# Tuning a helical minibinder against a head-tail adaptor protein

This site on the head-tail adaptor protein poses a mixed chemical problem. Greasy methionine, leucine and isoleucine side chains lie among an arginine, histidines and exposed backbone groups. A binder has to cover the nonpolar surface while compensating any polar groups it takes away from water.

Target sequence: MISANMLRHTVTVKRLVKTQGMVQKTQAVMSGVPCTILPMSRENSVAYNISAYKAFDMYTNTDQIKVNDTVTDQSGRNYAVKALNPYENFDNVTHSHYVLELAA

Starting minibinder, 65 residues in three helices: LSERERHEGERYYFMYLDYRESGGVFRDPEIDRLAAQAEATEDEDELARIAFRMWELMEAERRAA

Predicted structure:
Amino acid sequence: MISANMLRHTVTVKRLVKTQGMVQKTQAVMSGVPCTILPMSRENSVAYNISAYKAFDMYTNTDQIKVNDTVTDQSGRNYAVKALNPYENFDNVTHSHYVLELAA
Amino acid sequence: LSERERHEGERYYFMYLDYRESGGVFRDPEIDRLAAQAEATEDEDELARIAFRMWELMEAERRAA
Repeated sequence: MISANMLRHTVTVKRLVKTQGMVQKTQAVMSGVPCTILPMSRENSVAYNISAYKAFDMYTNTDQIKVNDTVTDQSGRNYAVKALNPYENFDNVTHSHYVLELAA
Repeated sequence: LSERERHEGERYYFMYLDYRESGGVFRDPEIDRLAAQAEATEDEDELARIAFRMWELMEAERRAA
């Protein structure tokens, strides 16, 4: 579990959902999510095939965020969730680490 | 400390956390003690300085292995 003092950002998570009538709309599925977003190292950004200036790591205590969600930070920047970083021992996992790509 | 330096400190702390979450164990108990201090402080500059020290010790263990 990440301590609250390490989660200095608050984000909204948006997801493309099918509504009544099968029309797809992007909706906020979570708000006020504590996290920390940090620039990714150049070496790691290559591994994810993301331009170095657009690659970010996000750390949070929720596991409810999904690949292809949009994360919007307090300044209005939008990030696409590209991956969940897997841990080898899932029984002991107490936090989530997501890979983000800054949207244009 | 600059914003860049504070971000690097936070990265080093999360490297520690990811290693622990993957089942990793450090030989030097000072690393875990420093992590507890970082988790207790509300001063971003102090947190970054602690996390930088953690990184140095973690790298020393990595090179020794």

Nothing here is measured in a lab: the structures and the verdict on each change are computed predictions. Each step modifies the baseline, meaning the best design so far, and substitutions always refer to the binder.

## Step 1: R11K and E39Y

The predicted effect of R11K with E39Y is negative, so the baseline stays. In binder helix 1, Arg11 forms a salt bridge with target Asp57 and a hydrogen bond to the backbone of target Pro39. In helix 2, the Glu39 backbone bonds to target Asn5. Lysine has less reach and tyrosine adds bulk, but the variant cannot be placed reliably, and neither change can be singled out.

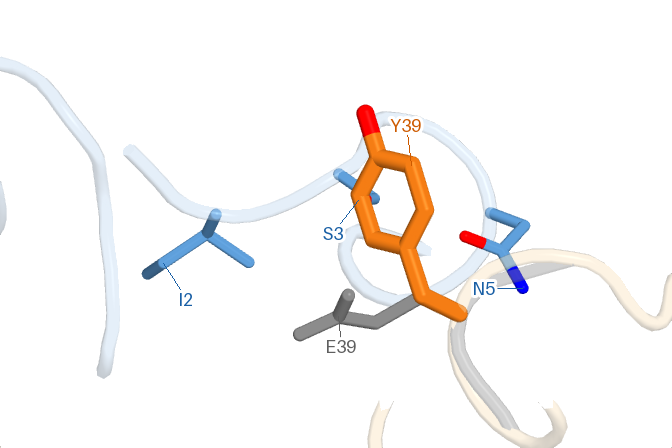
E39Y overlaid on the earlier pose near target Ile2, Ser3 and Asn5, with the old side chain gray, the new one orange and target residues blue. Each close-up shows one of several predicted models, with close polar atoms joined by dashes; only those that persist from model to model count as bonds in the text.

## Step 2: D18Y and A40S

D18Y with A40S is about neutral in the calculation and is not kept. Asp18, on helix 1, hydrogen-bonds to target Tyr87, His95 and His97, whereas tyrosine rests against target Phe90 and Val93. Nonpolar contact may offset the lost bonds, although binder Glu21 also rearranges its contacts. Position 40 in helix 2 has no consistent partner either way.

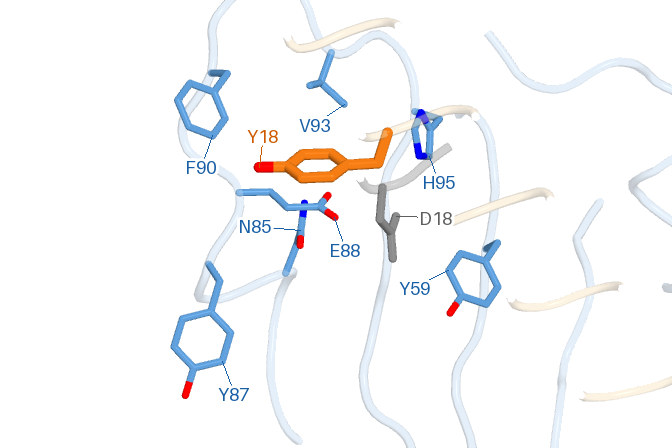
D18Y with target residues including Tyr87, Phe90, Val93 and His95.

## Step 3: F14L and E21T

Together, F14L and E21T are disfavored by the calculation. Both lie on helix 1, where Phe14 spans target Ile2, Met6, Thr36, Leu38 and Tyr59, and Glu21 hydrogen-bonds to Thr94 in a target loop. The smaller replacements may fall short of these partners, though there is no dependable model of the complex to confirm it.

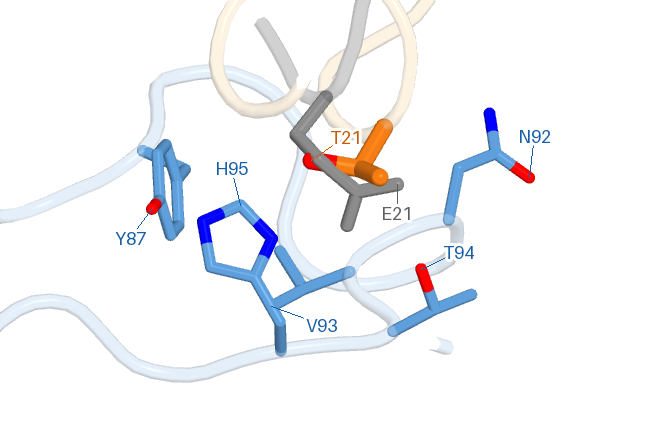
E21T superimposed on the earlier pose, beside target Tyr87, Val93, Thr94 and His95.

## Step 4: L17E and E39R

Combining L17E with E39R has a negative predicted effect. Leu17, on helix 1, lies against target His95, so glutamate puts a charge where a nonpolar contact was. Binder Glu39 reaches target Asn5 through its backbone, a bond arginine could in principle keep. The binding geometry becomes uncertain, leaving the cause open.

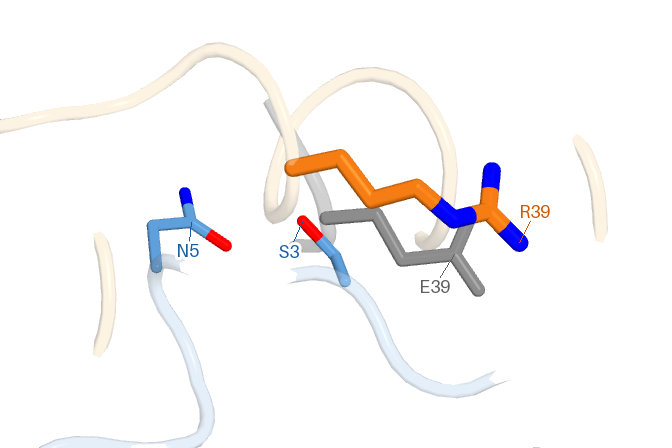
E39R near target Ser3 and Asn5.

## Step 5: Y13F and L47Y

The calculation disfavors Y13F paired with L47Y. Binder Tyr13 in helix 1 and Leu47 in helix 3 both press against target Met6. One substitution removes a hydroxyl and the other introduces a large ring. Crowding around the methionine is plausible, but no trustworthy pose emerges to show it.

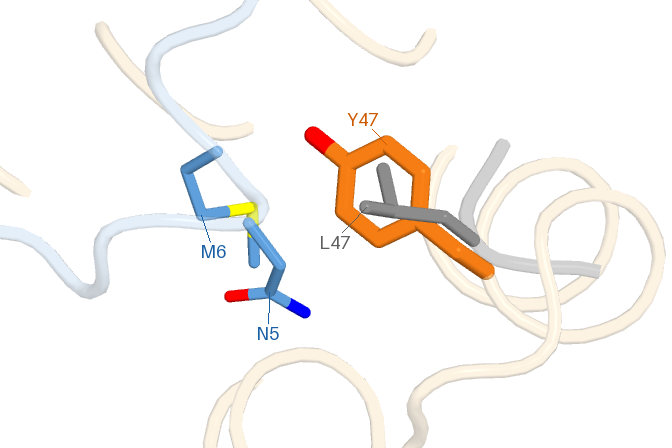
L47Y alongside target Asn5 and Met6.

## Step 6: E21Q and A40Q

For E21Q with A40Q, the predicted effect is positive, and both enter the baseline. Gln21 keeps glutamate's hydrogen bonds to target Thr94 and adds others to target Tyr87 and His95, including the His95 backbone. An amide can donate as well as accept hydrogen bonds, which probably suits this loop better than a carboxylate.

Binder Gln40 only grazes target Asn5, though its contribution cannot be separated. Meanwhile, binder Leu17 loses its packing against target His95.

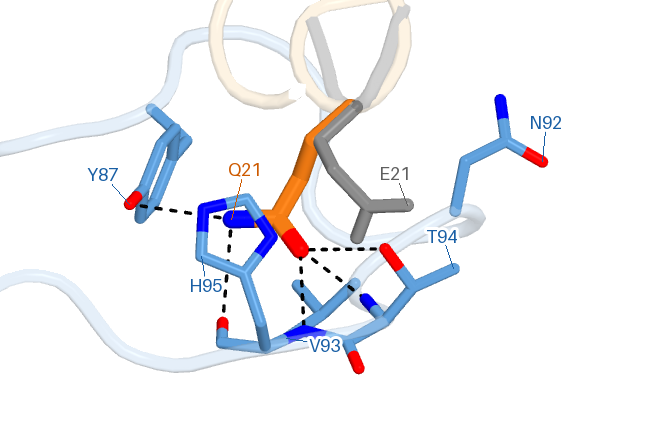
E21Q among target Tyr87, Val93, Thr94 and His95.

## Step 7: Y13F, Q21L and T41A

Y13F, Q21L and T41A together are strongly disfavored by the calculation. Leucine cannot reproduce the side-chain hydrogen bonds from Gln21 to target Tyr87, Thr94 and His95, making it a reasonable suspect. However, binder Tyr13, which touches target Met6, also loses its hydroxyl, and alanine replaces the loop residue Thr41, whose backbone bonds to target Asn5. The new contacts cannot be assigned reliably.

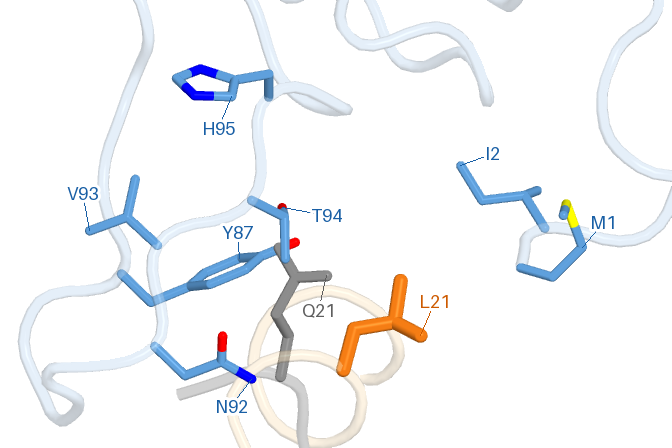
Q21L with target residues including Ile2, Tyr87, Thr94 and His95.

## Step 8: E10V and Y13L

A large negative predicted effect follows from E10V plus Y13L. Glu10, on helix 1, pairs with the charge of target Arg8 and touches target Leu38. Valine removes that charge with no replacement nearby, while leucine takes away the ring beside target Met6. Either loss could matter, and the variant has no clear docking arrangement.

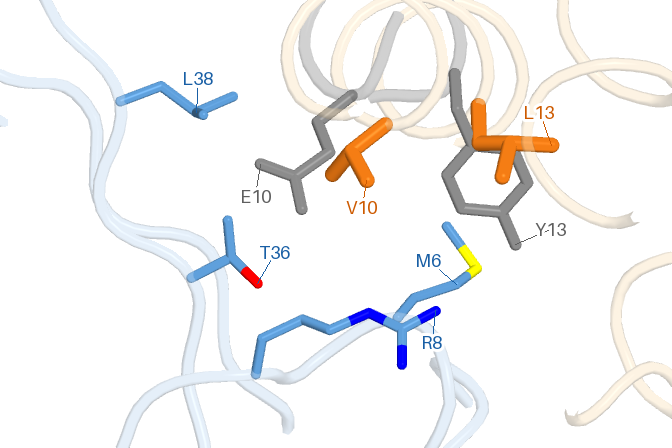
E10V and Y13L facing target Met6, Arg8, Thr36 and Leu38.

## Step 9: H7D and E10I

H7D with E10I is favored by the calculation and becomes the baseline. Ile10 gives up the salt bridge to target Arg8 but packs against target Met6, Arg8 and Leu38. One helical turn away, Asp7 takes over the salt bridge and retains histidine's contact with target Leu38.

The pair appears to divide the work, with the charge moving aside so that a nonpolar residue can cover the patch. The valine variant in step 8 lacks both this compensating acid and Tyr13.

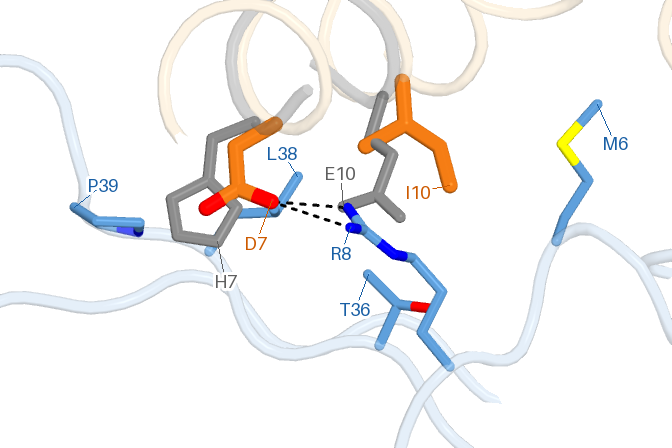
H7D and E10I opposite target Met6, Arg8, Leu38 and Pro39.

## Step 10: D7R, D18F and E59K

With D7R, D18F and E59K, the predicted effect is strongly negative. Arginine puts a like charge where Asp7 pairs with target Arg8, and phenylalanine cannot make Asp18's hydrogen bonds to target His95 and His97. Glu59 in helix 3 has no regular target contact. Since step 2 tolerates a ring at position 18, repulsion is a tempting explanation, but there is no reliable pose to check.

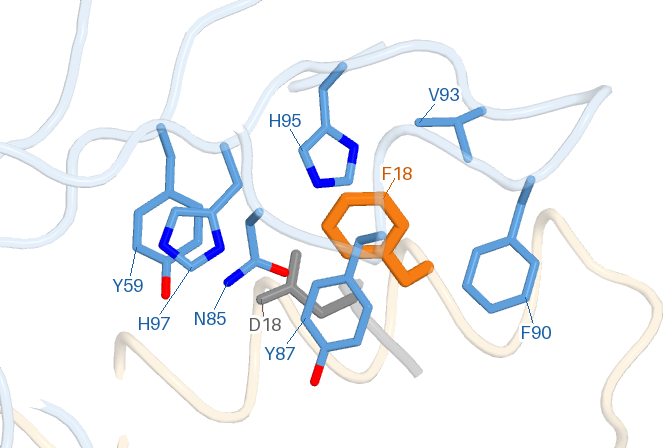
D18F with target residues including Tyr59, Tyr87, His95 and His97.

## Step 11: F14R and Q21E

The calculation heavily disfavors F14R with Q21E. Arginine brings a charge to the largely nonpolar spot where Phe14 meets target Ile2, Met6, Thr36 and Tyr59. Glutamate reverses part of step 6, removing the amide donor beside target Thr94 and His95. The starting design accommodates Glu21, so Arg14 seems the greater liability, although the variant's placement is unresolved.

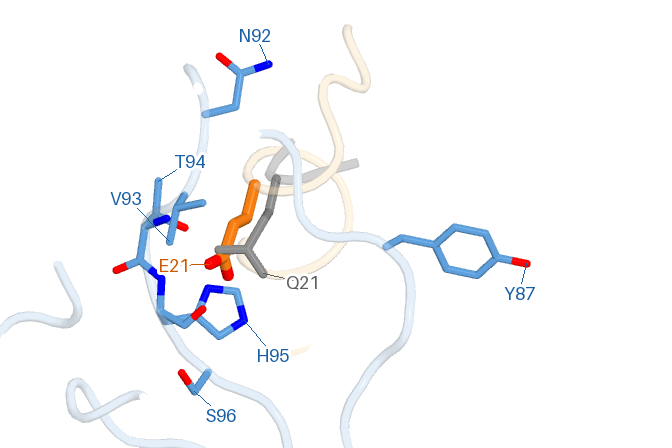
Q21E laid over the earlier pose near target Val93, Thr94 and His95.

## Step 12: F14V, D18W and Q21Y

Introducing F14V, D18W and Q21Y has a strongly negative predicted effect. Valine offers much less surface than Phe14 to the patch around target Met6. Bulky rings also replace the polar groups bonding to target Thr94, His95 and His97. Helix 1 may be underfilled in one place and crowded in another, but no convincing complex is predicted.

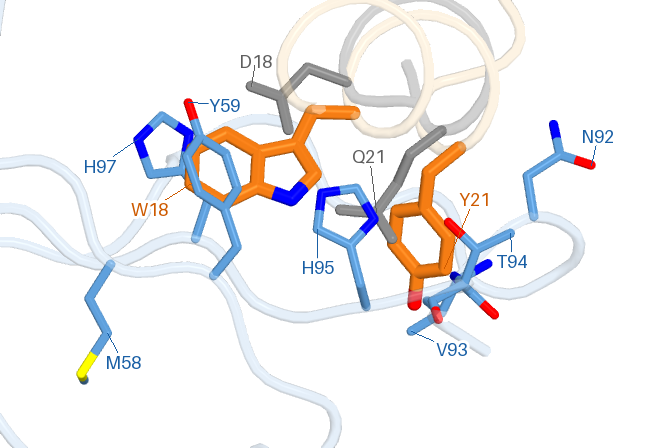
D18W and Q21Y overlaid on the earlier pose, near target Tyr59, Thr94, His95 and His97.

## Step 13: Y13A and E44N

Y13A plus E44N is strongly disfavored by the calculation. Ala13 still touches target Met6, but binder Leu47 loses that contact and binder Ile10 comes away from target Leu38. In helix 3, Glu44 only brushes target Arg8, and asparagine similarly skims target Asn5 and Arg8. The tyrosine ring may therefore support the surrounding packing, though its removal is not tested alone.

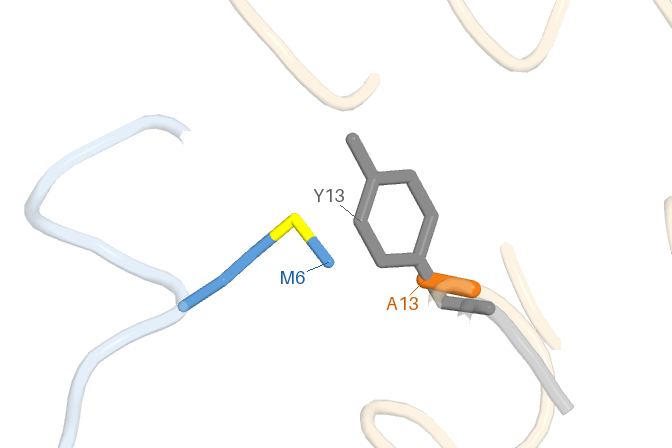
Y13A next to target Met6.

## Step 14: R11K, L47Q and E61D

The predicted effect of R11K, L47Q and E61D is positive, and all three carry forward. Gln47 preserves leucine's contact with target Met6 while adding hydrogen bonds to target Arg8 and the backbone of target Asn5. That may outweigh the losses at position 11, where lysine gives up target Asp57 and Pro39 and scarcely reaches target Leu38.

Position 61 in helix 3 stays out of steady contact. Backbone bonds also shift: binder Glu39 gains one to target Ser3, while binder Ala38 and Thr41 lose theirs to target Asn5. R11K also appears in step 1, a reminder that a combination's outcome need not apply to each member.

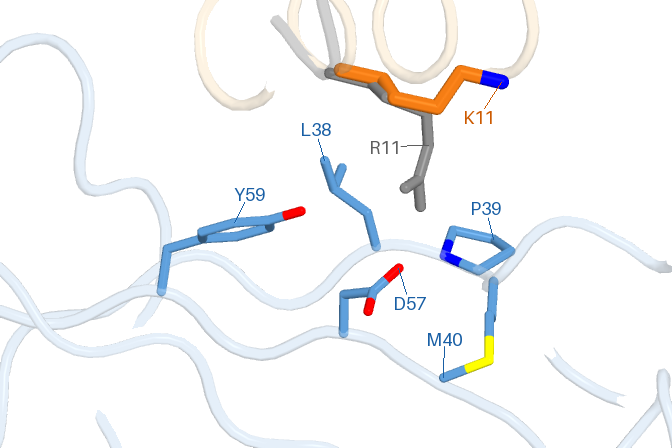
R11K near target Leu38, Pro39 and Asp57.

## Step 15: I10V, D18R and E44H

Taken together, I10V, D18R and E44H have a large negative predicted effect. The shorter Val10 keeps target Arg8 and Leu38 but misses target Met6. Arg18 abandons target His95 and His97 for a salt bridge with target Asp57 and a hydrogen bond to target Tyr59. Binder Gln21 also loses target Val93 and its bond to the target Thr94 backbone.

His44 lies against target Arg8, as glutamate does. The new salt bridge and other added contacts apparently fail to repay the losses.

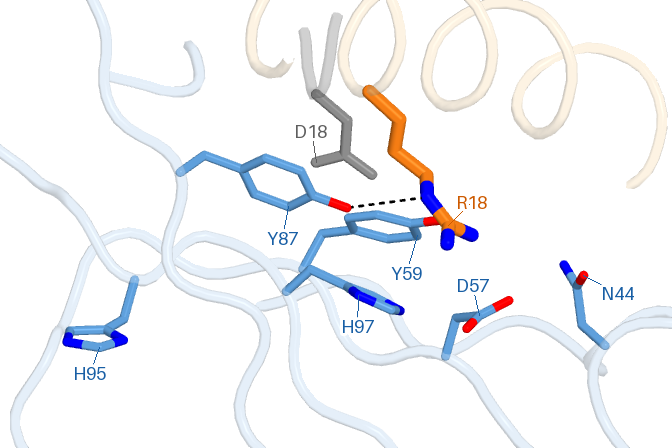
D18R among target Asp57, Tyr59, His95 and His97.

## Step 16: Y13H, F14L and E42K

The calculation strongly disfavors the combination of Y13H, F14L and E42K. His13 still meets target Met6. Leu14 retains target Ile2, Thr36 and Tyr59 but loses target Met6 and Leu38, while Lys42 in the binder loop drops a faint contact with target Asn5.

Binder Ile10 also loses target Leu38, and binder Glu39 loses target Ser3. Thinner nonpolar coverage is a likely contributor, despite gains such as a salt bridge from binder Glu3 to target Arg8.

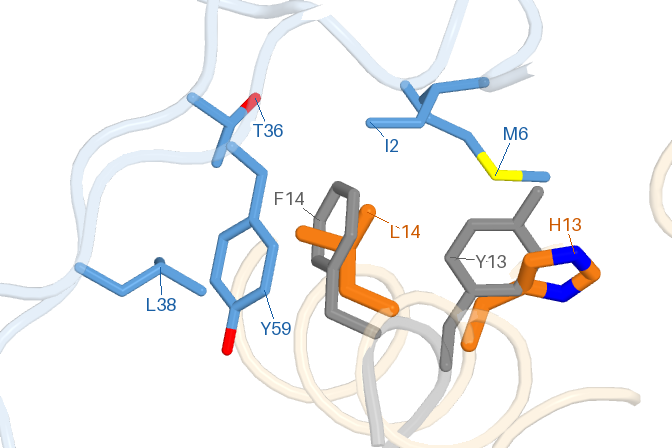
F14L and Y13H with target Ile2, Met6, Thr36, Leu38 and Tyr59.

## Step 17: S22A and A51G

S22A with A51G has a positive predicted effect, making this the baseline. Ser22 in helix 1 lightly touches target Asn89, whereas alanine has no lasting target contact. Neither alanine nor glycine at position 51 in helix 3 has one either. The contacts do not explain this gain.

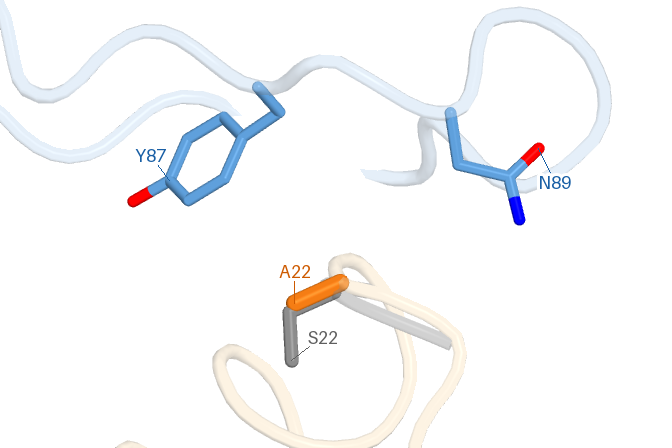
S22A beside target Tyr87 and Asn89.

## Step 18: L17F, E42I and E44Q

L17F, E42I and E44Q are jointly disfavored by the calculation and are not kept. Phe17 turns marginal contacts with target Ile2 and His95 into packing, Ile42 does likewise with target Asn5, and Gln44 stays against target Arg8. Removing two acids, one beside that arginine, may cost electrostatic attraction, but the contacts give no clear cause.

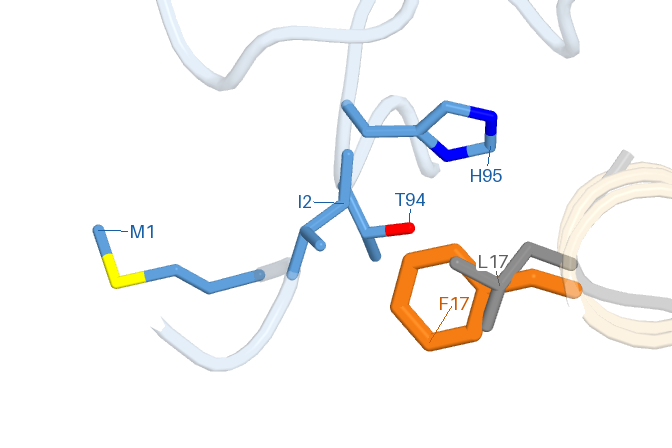
L17F near target Met1, Ile2, Thr94 and His95.

## The resulting design

The best design comes from step 17 and is predicted to be far better than the start. It carries H7D, E10I, R11K, E21Q, S22A, A40Q, L47Q, A51G and E61D.

Final sequence: LSERERDEGIKYYFMYLDYRQAGGVFRDPEIDRLAAQAEQTEDEDEQARIGFRMWELMEADRRAA

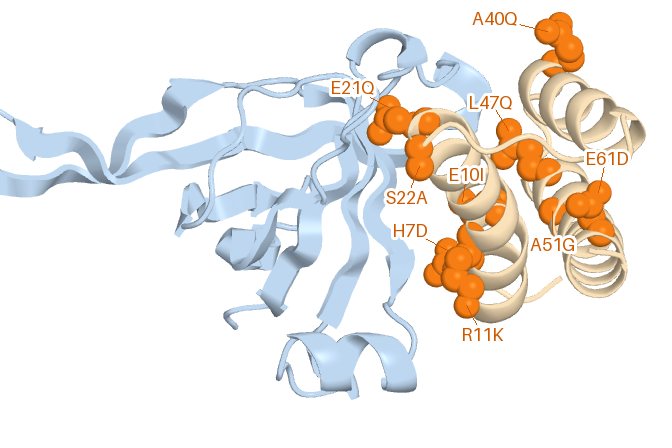
The whole final complex, with the target pale blue, the binder pale orange and side chains that differ from the start as orange spheres.

## What this target wants from a binder

The predictions favor broad nonpolar coverage around target Met6 and Leu38, supplied by binder Ile10, Tyr13 and Phe14. Every variant that replaces Tyr13 or Phe14 fares worse, as do both with Val10, although each carries other substitutions too.

Around that patch, they favor polar side chains that fit closely. Binder Gln21 bonds to target Thr94 and His95, and Asp18 to target His95 and His97, though tyrosine at 18 is tolerated in one setting. Binder Gln47 covers target Met6 while bonding to target Asn5 and Arg8, and the Glu39 backbone holds target Ser3 and Asn5. Acids at binder positions 7 and 44 also appear suitable near target Arg8, although the Asp7 salt bridge is absent from the final model, where that residue rests on target Leu38 and Pro39.

The calculations argue against shrinking the aromatic residues, placing positive charge at positions 7, 14 or 18, or replacing the amide at 21. They give no reason to chase extra contacts at the expense of the Met6 patch or the hydrogen bonds to the target's His95 loop.